Researcher: The target is the Hint domain protein from Wenxinia marina.

Target sequence: MFPDRATRCAAAAAVTALVPCGLMPDTLIDTAEGWRPASALVRGTEVHTVDGGLRSVAAVRQLAGPGDAIRIPGGSFGADDETWLSPGQMILLDTGAAMGRLNVPVALVRAGHLVGHRGVRRGRAPSDLLFQPVLQEEEVLFASTGLRLFAPGQTTDLEPQSYPVLTHEELREVLR

Starting binder sequence: MLDPRKATYKSVIRYFVENPEKMPDDDEFYDALMEIRREAVARGEARDNFLSKEQLRALIEAARQ

Predicted starting complex, target first:
Amino acid sequence: MFPDRATRCAAAAAVTALVPCGLMPDTLIDTAEGWRPASALVRGTEVHTVDGGLRSVAAVRQLAGPGDAIRIPGGSFGADDETWLSPGQMILLDTGAAMGRLNVPVALVRAGHLVGHRGVRRGRAPSDLLFQPVLQEEEVLFASTGLRLFAPGQTTDLEPQSYPVLTHEELREVLR
Amino acid sequence: MLDPRKATYKSVIRYFVENPEKMPDDDEFYDALMEIRREAVARGEARDNFLSKEQLRALIEAARQ
Repeated sequence: MFPDRATRCAAAAAVTALVPCGLMPDTLIDTAEGWRPASALVRGTEVHTVDGGLRSVAAVRQLAGPGDAIRIPGGSFGADDETWLSPGQMILLDTGAAMGRLNVPVALVRAGHLVGHRGVRRGRAPSDLLFQPVLQEEEVLFASTGLRLFAPGQTTDLEPQSYPVLTHEELREVLR
Repeated sequence: MLDPRKATYKSVIRYFVENPEKMPDDDEFYDALMEIRREAVARGEARDNFLSKEQLRALIEAARQ
């Protein structure tokens, strides 16, 4: 049985590549038709992206979740209300001057690596299902809470190409 | 040279990583890119969550390493 490589969240490291990724069904995504839950995204849905334009969803993968998820509370990491993310889901953070050693202004971080910072906790997932929108090229989408959510492109190659991805150790340095 | 009316952050980063000798010395290209994006936001065609031109340059430099 061969896993579908298109359903893997960006696999920057072998260990993190094996953790489940994808969006909780109720996560509201900014689309041309307004806020839509991740469970309502389909091929052809036009979503707003950080790169400045609408992009069309090429596919949506429905995945079984692992039973746990990451709770980002309102007031943390730019979220104005709580957001639940699968552990492998990446978000885009402004890293500013805090990234001195890496000299990057923004970076992707995995939700699971945020646990223990600014009230972020692991907990029981609100759903057994995850939805992973896949676009022609990798994009960053907007959740209604203000978090910026990575979505993979259709390529089978695994590293995000547009933004650096922080290791757990690098993230600790940025947040210190 | 990239056309700022058709460029995205991804295409700009890729282009200048692949063609470092073509990076402009001045801000003219970046300023045009940012103006086009501000206009798209004003028309409701994009969201106001853009990288600054300084952030974009920093990402290009980071990607070249």

Modeller: Every structure and binding outcome here is a prediction from a modelled complex, not a measurement.

Researcher: What does Arg47Ser do, in the loop after the binder's second helix?

Modeller: Predicted affinity is far lower. Arg47 forms a salt bridge with the target's Asp30, hydrogen bonds to its His48, and lies against both that histidine and Phe142. The mutant cannot be placed reliably on the target. Serine is uncharged and probably much too short to span this patch, so the starting sequence remains the working design.

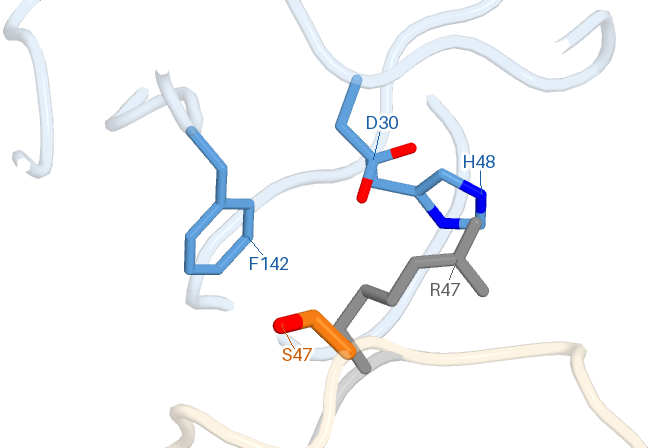
Arg47Ser beside target Asp30, His48 and Phe142, with the old side chain in gray, the new one in orange and target residues in blue. Only one of the repeated predictions is pictured each time, with dashes for its possible hydrogen bonds; a bond that most other predictions lack is treated as absent in the text.

Researcher: And Lys10His, in the first helix?

Modeller: The modelled interaction gets much weaker. Lys10 makes salt bridges with target Asp51 and Glu139, touches Ser162, and hydrogen bonds to Asp51 through its backbone. With histidine, the binder's position is uncertain. A shorter, mostly neutral side chain is presumably a poor partner for these acidic residues.

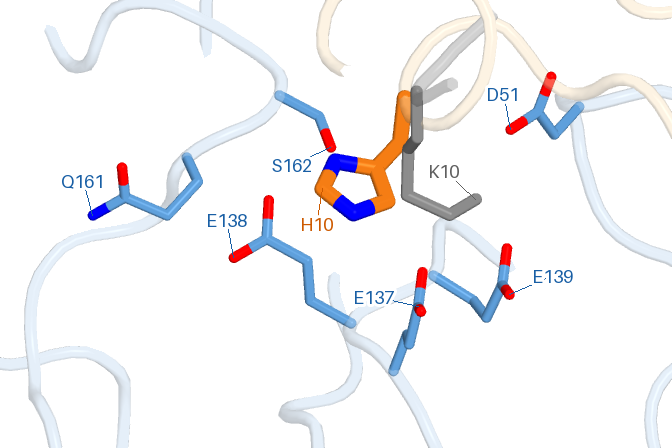
Lys10His overlaid on the earlier design's pose, near target Asp51, Glu137, Glu138, Glu139 and Ser162.

Researcher: How does Ala58Val fare, in the third helix?

Modeller: It is predicted to boost binding, and becomes the working design. Both alanine and valine rest against target Pro105, but valine offers the ring more nonpolar surface. Elsewhere, binder Phe50 gains contacts with target Val50, Leu92 and Val106. In exchange, binder Arg37 loses its salt bridge to target Asp51, and binder Asn49 loses its contact with Phe142 and hydrogen bond to Arg148. The extra hydrophobic contact may outweigh those losses.

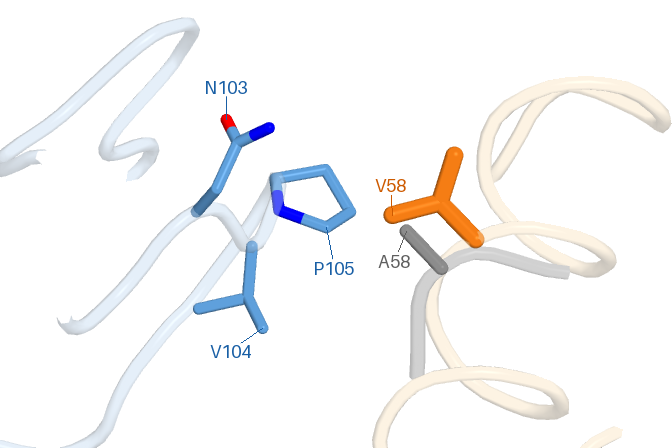
Ala58Val beside target Asn103, Val104 and Pro105.

Researcher: What about Gln55Glu, one turn earlier in that helix?

Modeller: Predicted affinity drops sharply. Glutamate still touches target Pro105, as glutamine does, and binder Val58 gains a contact with target Asn103. However, binder Phe50 loses its hold on target Val50, Leu92 and Val106. That loss may account for the result, though the contacts don't show why the new charge causes it. The working design keeps Gln55.

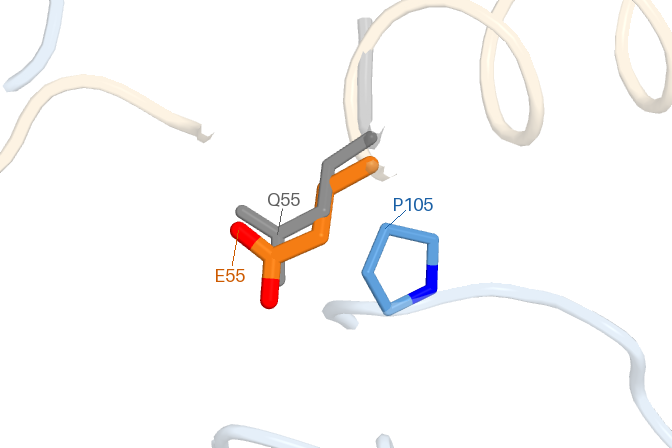
Gln55Glu next to target Pro105.

Researcher: Suppose the mutant is Met34Leu/Gln55Glu.

Modeller: That pair is predicted to diminish binding greatly. Met34, in the second helix, has no consistent contact with the target, while Gln55 meets target Pro105. The mutant has no dependable binding position. Since Gln55Glu is already unfavorable alone, we can only say that Met34Leu does not rescue it.

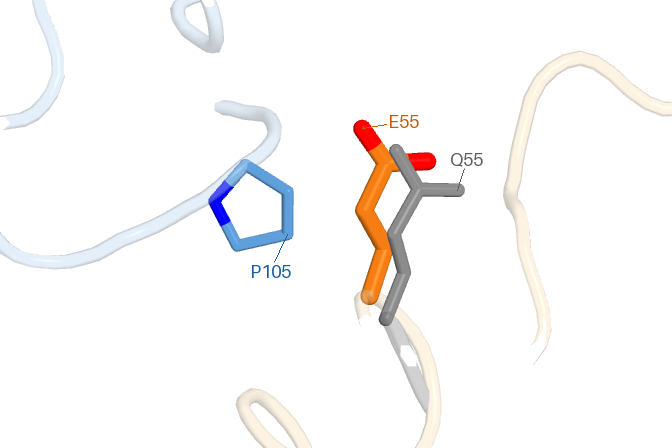
The Gln55Glu replacement of this pair, with target Pro105.

Researcher: What happens with Ile13Phe, in the first helix?

Modeller: The modelled interaction weakens substantially. Ile13 only grazes target Ser162, yet with phenylalanine the arrangement of the complex becomes uncertain. So faint a contact doesn't explain the loss. The ring might disturb how the helix sits against the rest of the binder.

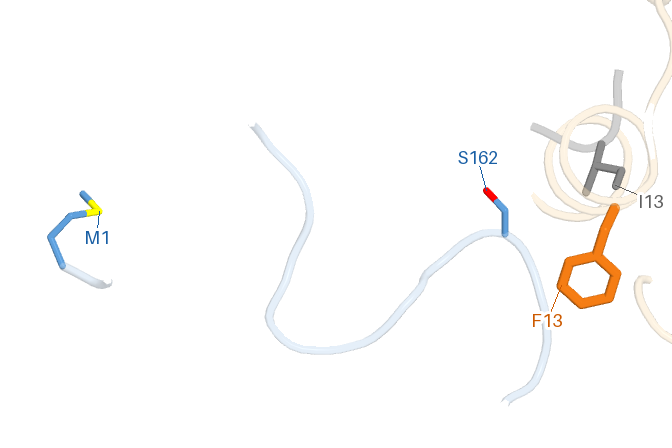
Ile13Phe near target Met1 and Ser162.

Researcher: And the combination Asp48Asn/Gln55Glu?

Modeller: Predicted affinity is much lower than for the working design. Binder Asp48 is a loop residue without a lasting target contact, and Gln55 lies against target Pro105. The pair preserves net charge but leaves no trustworthy placement. Gln55Glu could account for that by itself, so this mutant says little about Asp48Asn.

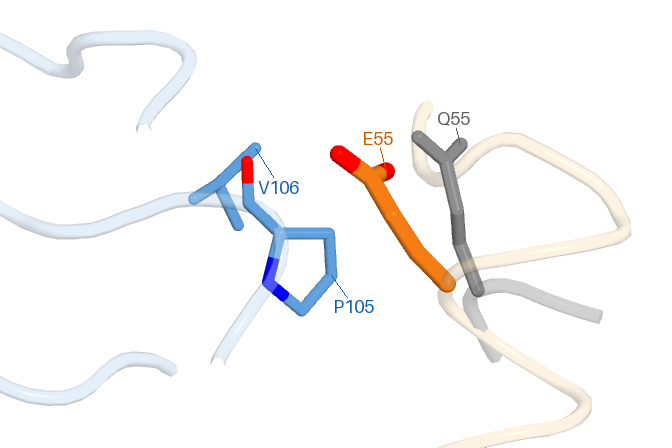
Gln55Glu from this pair, overlaid on the earlier design's pose, near target Pro105 and Val106.

Researcher: How about Lys10His/Gln55Ile?

Modeller: The modelled interaction is far weaker, and it is unclear where the mutant would sit. Isoleucine could in principle suit the nonpolar ring of target Pro105, but histidine again removes the charge that pairs with target Asp51 and Glu139. Lys10His is damaging alone in the starting design, so the isoleucine cannot be judged separately.

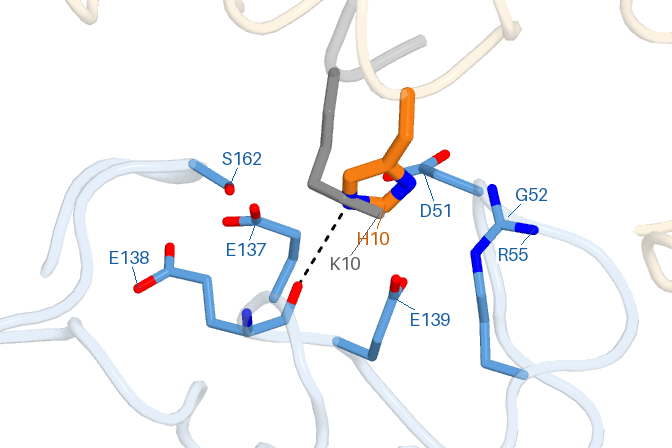
Lys10His from this pair, with nearby target residues including Asp51, Glu139 and Ser162.

Researcher: What comes of Tyr9Phe/Arg37Tyr, across the first two helices?

Modeller: Together they are predicted to diminish binding severely. Tyr9 touches target Asp51 and hydrogen bonds to it through the backbone, while Arg37 hydrogen bonds to the backbone of target Val50 and Asp51. No reliable complex emerges for the mutant. Phenylalanine could keep a backbone bond, whereas tyrosine cannot mimic arginine's charged, hydrogen-donating tip. That makes Arg37Tyr the likelier cause, but neither replacement is isolated.

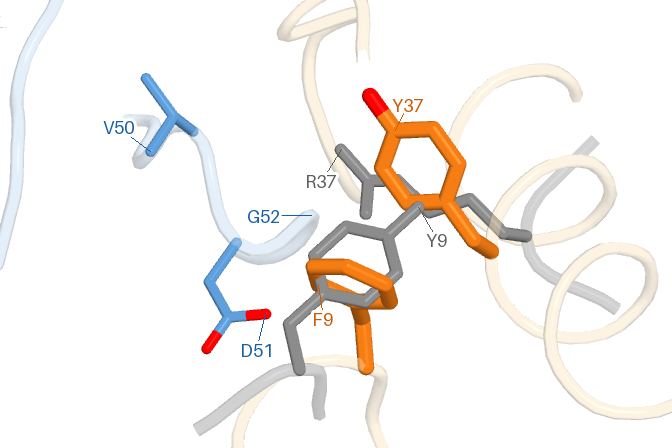
Tyr9Phe/Arg37Tyr overlaid on the earlier design's pose, beside target Val50, Asp51 and Gly52.

Researcher: What does Asp48Asn do by itself?

Modeller: Predicted affinity is lower. Neither aspartate nor asparagine holds a steady contact with the target, so the contacts offer no explanation. The aspartate may help shape the binder loop that carries Arg47 and Phe50, and it stays in the working design.

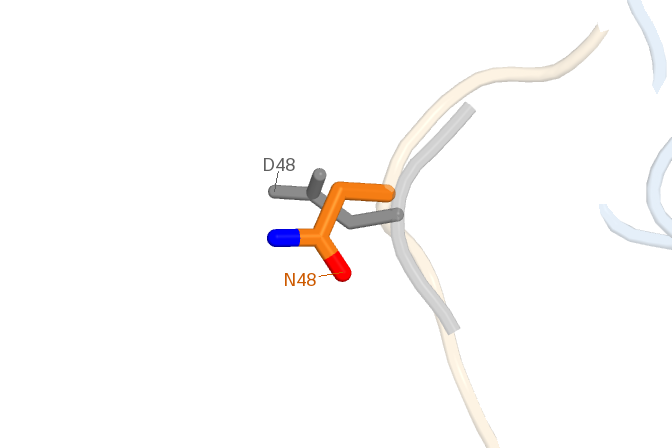
Asp48Asn, with no target residue close enough to be drawn.

Researcher: And Phe50Glu, in that same loop?

Modeller: The modelled interaction gets much weaker. Binder Phe50 nestles among target Val50, Leu92, Val106 and Tyr163, and the glutamate mutant cannot be positioned with confidence. These neighbors are largely hydrophobic, so a carboxylate would probably give up water there and get little in return.

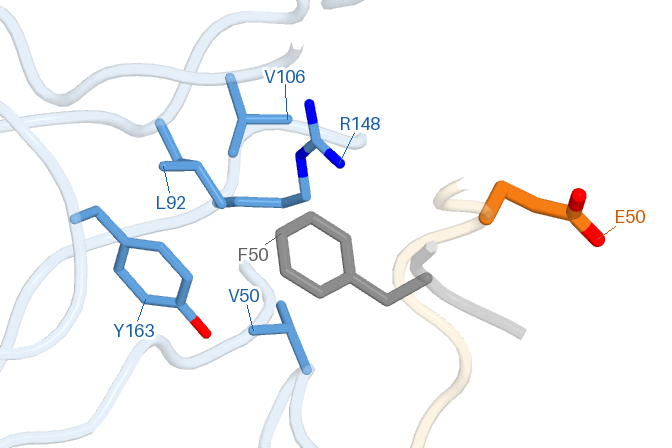
Phe50Glu overlaid on the earlier design's pose, among target Val50, Leu92, Val106, Arg148 and Tyr163.

Researcher: Where does Phe50Trp/Gln55Ile land?

Modeller: Far below the working design in predicted affinity. The original residues meet the target's hydrophobic patch around Val106 and the neighboring Pro105, but the mutant's placement is doubtful. Tryptophan may be too large for the patch, or the branched isoleucine may sit badly by the proline. With both changed, the blame cannot be assigned.

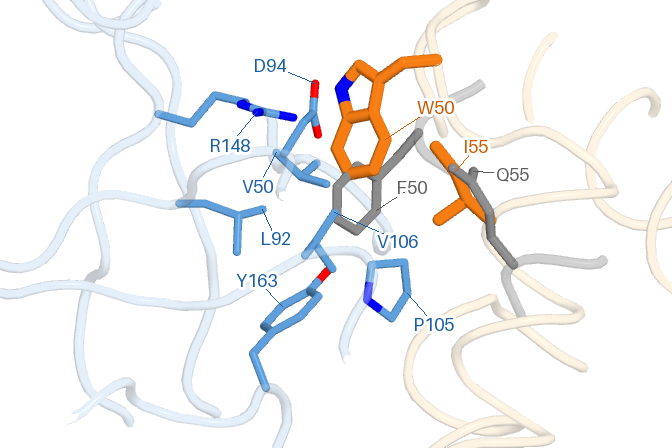
Phe50Trp/Gln55Ile near target Val50, Leu92, Pro105, Val106 and Tyr163.

Researcher: What is the effect of Ile13Val?

Modeller: It is predicted to diminish binding greatly, leaving no well-defined complex. Again, isoleucine's marginal contact with target Ser162 doesn't explain this. Both a larger and a smaller side chain fare poorly, which suggests that Ile13 fills a closely fitted space, perhaps within the binder itself.

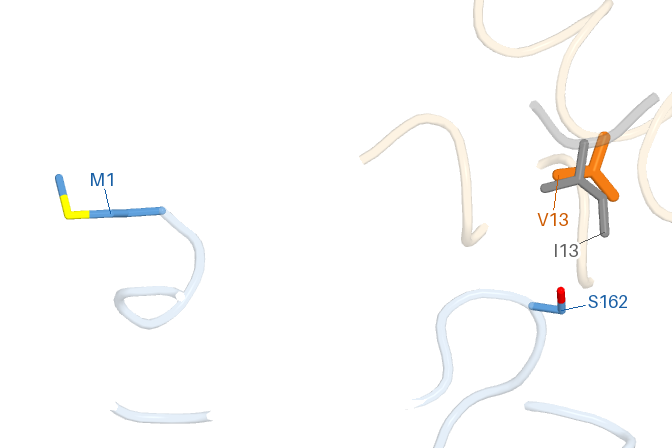
Ile13Val near target Met1 and Ser162.

Researcher: How does Phe50Arg compare?

Modeller: Predicted affinity is far lower, and the binding position is unresolved. Arginine removes the ring that meets target Val50, Leu92, Val106 and Tyr163. Since either charge is unfavorable here, the patch appears to prefer a nonpolar partner.

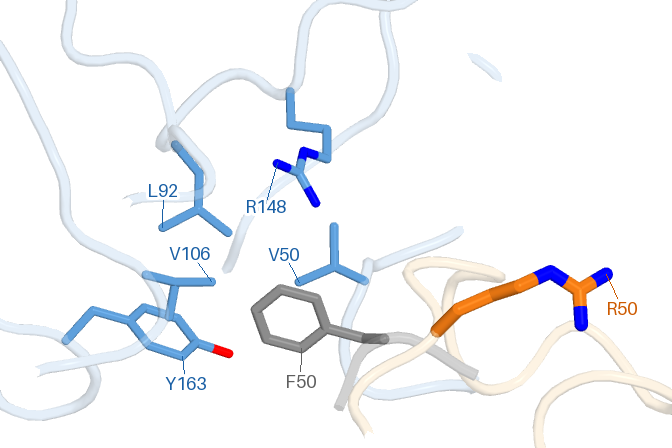
Phe50Arg overlaid on the earlier design's pose, among target Val50, Leu92, Val106, Arg148 and Tyr163.

Researcher: And Gln55Asp?

Modeller: The modelled interaction weakens sharply. Glutamine lies along target Pro105, whereas the aspartate mutant has no convincing placement. Aspartate is shorter and less favorable in a helix, and like glutamate it brings a charge that proline cannot pair with. Any of these could contribute.

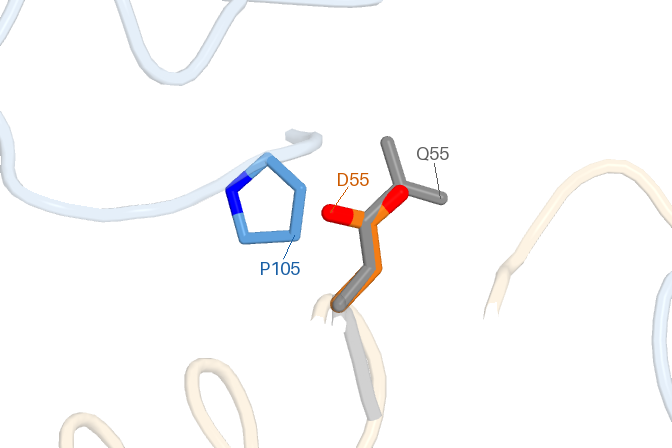
Gln55Asp next to target Pro105.

Researcher: What about Lys10Ser/Gly44Asn?

Modeller: Predicted affinity falls a long way, and the complex is uncertain. Serine cannot reproduce Lys10's salt bridges to target Asp51 and Glu139. Gly44 only brushes target His48, though its flexibility may matter to the binder's loop. Losing the lysine fits the histidine results, but this mutant doesn't separate the two replacements.

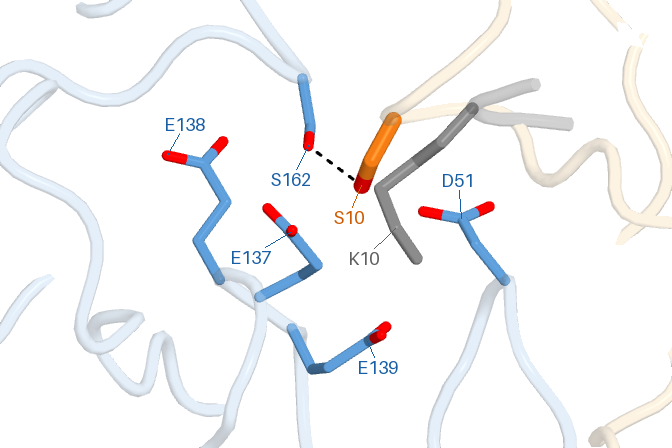
Lys10Ser from this pair, near target Asp51, Glu137, Glu138, Glu139 and Ser162.

Researcher: How does Arg47Lys/Ala63Gly turn out?

Modeller: It is predicted to diminish binding heavily, with no secure position on the target. Lysine keeps the charge that pairs with target Asp30, but lacks the flat, hydrogen-bonding group that arginine can offer His48 and Phe142. Ala63 has no steady target contact, although glycine could loosen the third helix. Either replacement may be responsible.

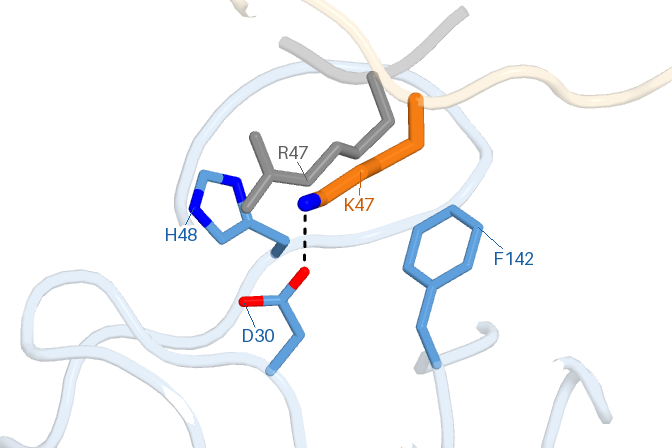
Arg47Lys from this pair, beside target Asp30, His48 and Phe142.

Researcher: And Ala46Leu/Gln55Glu?

Modeller: Predicted affinity is far higher, and this becomes the working design. In the binder's loop, Ala46 rests on target Gly52, while Leu46 lightly skims the stretch from target Val50 to Gly53. Glu55 keeps the contact with target Pro105.

Elsewhere, binder Arg37 regains its salt bridge to target Asp51 and gives up its hydrogen bond to the Val50 backbone. Binder Lys10 trades its Asp51 salt bridge for a hydrogen bond to the backbone of target Glu138, and binder Phe50 gains a contact with Asp51. Leucine may subtly reseat the binder around this target loop. Gln55Glu alone is unfavorable, but Ala46Leu never appears alone, so the gain belongs to the pair.

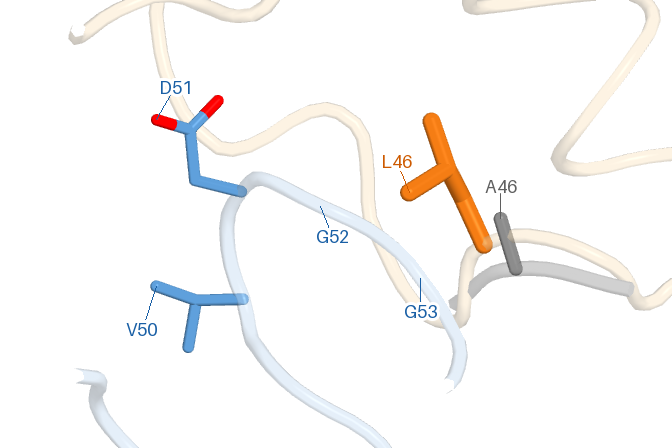
Ala46Leu from this pair, beside target Val50, Asp51, Gly52 and Gly53.

Researcher: Which design is best overall?

Modeller: The one carrying Ala46Leu/Gln55Glu/Ala58Val. Its predicted affinity is far higher than the starting design's, and its interface is modelled with confidence.

Final binder sequence: MLDPRKATYKSVIRYFVENPEKMPDDDEFYDALMEIRREAVARGELRDNFLSKEELRVLIEAARQ

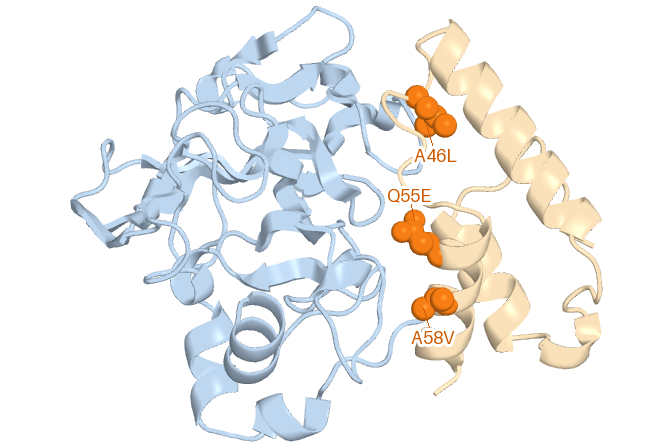
The final complex, with the target in pale blue, the binder in pale orange and the side chains that differ from the start as orange spheres.

Researcher: So what does this target want from a binder?

Modeller: The predictions favor a binder that surrounds target Asp51. Binder Thr8, Tyr9 and Lys10 all touch it, the latter two also hydrogen bonding through their backbones, and Arg37 supplies a salt bridge. Long, positive side chains suit the other acidic sites too: Lys10 for target Glu139, and Arg47 for target Asp30, where it also engages His48 and Phe142.

The rest is largely nonpolar. Binder Phe50 meets target Val50 and Tyr163, Leu51 meets Val106, and Val58 is preferred over alanine against Pro105. Binder Leu59 touches target Phe2, Pro105, Val106 and Pro164, and Ala63 also reaches Phe2.

The predictions argue against short or neutral side chains at binder positions 10 and 47, a charge at 50, and aspartate at 55. They also favor keeping Ile13 and Asp48, despite how little these touch the target. Glutamate at 55 is favored only alongside Leu46, so it is best avoided without that partner.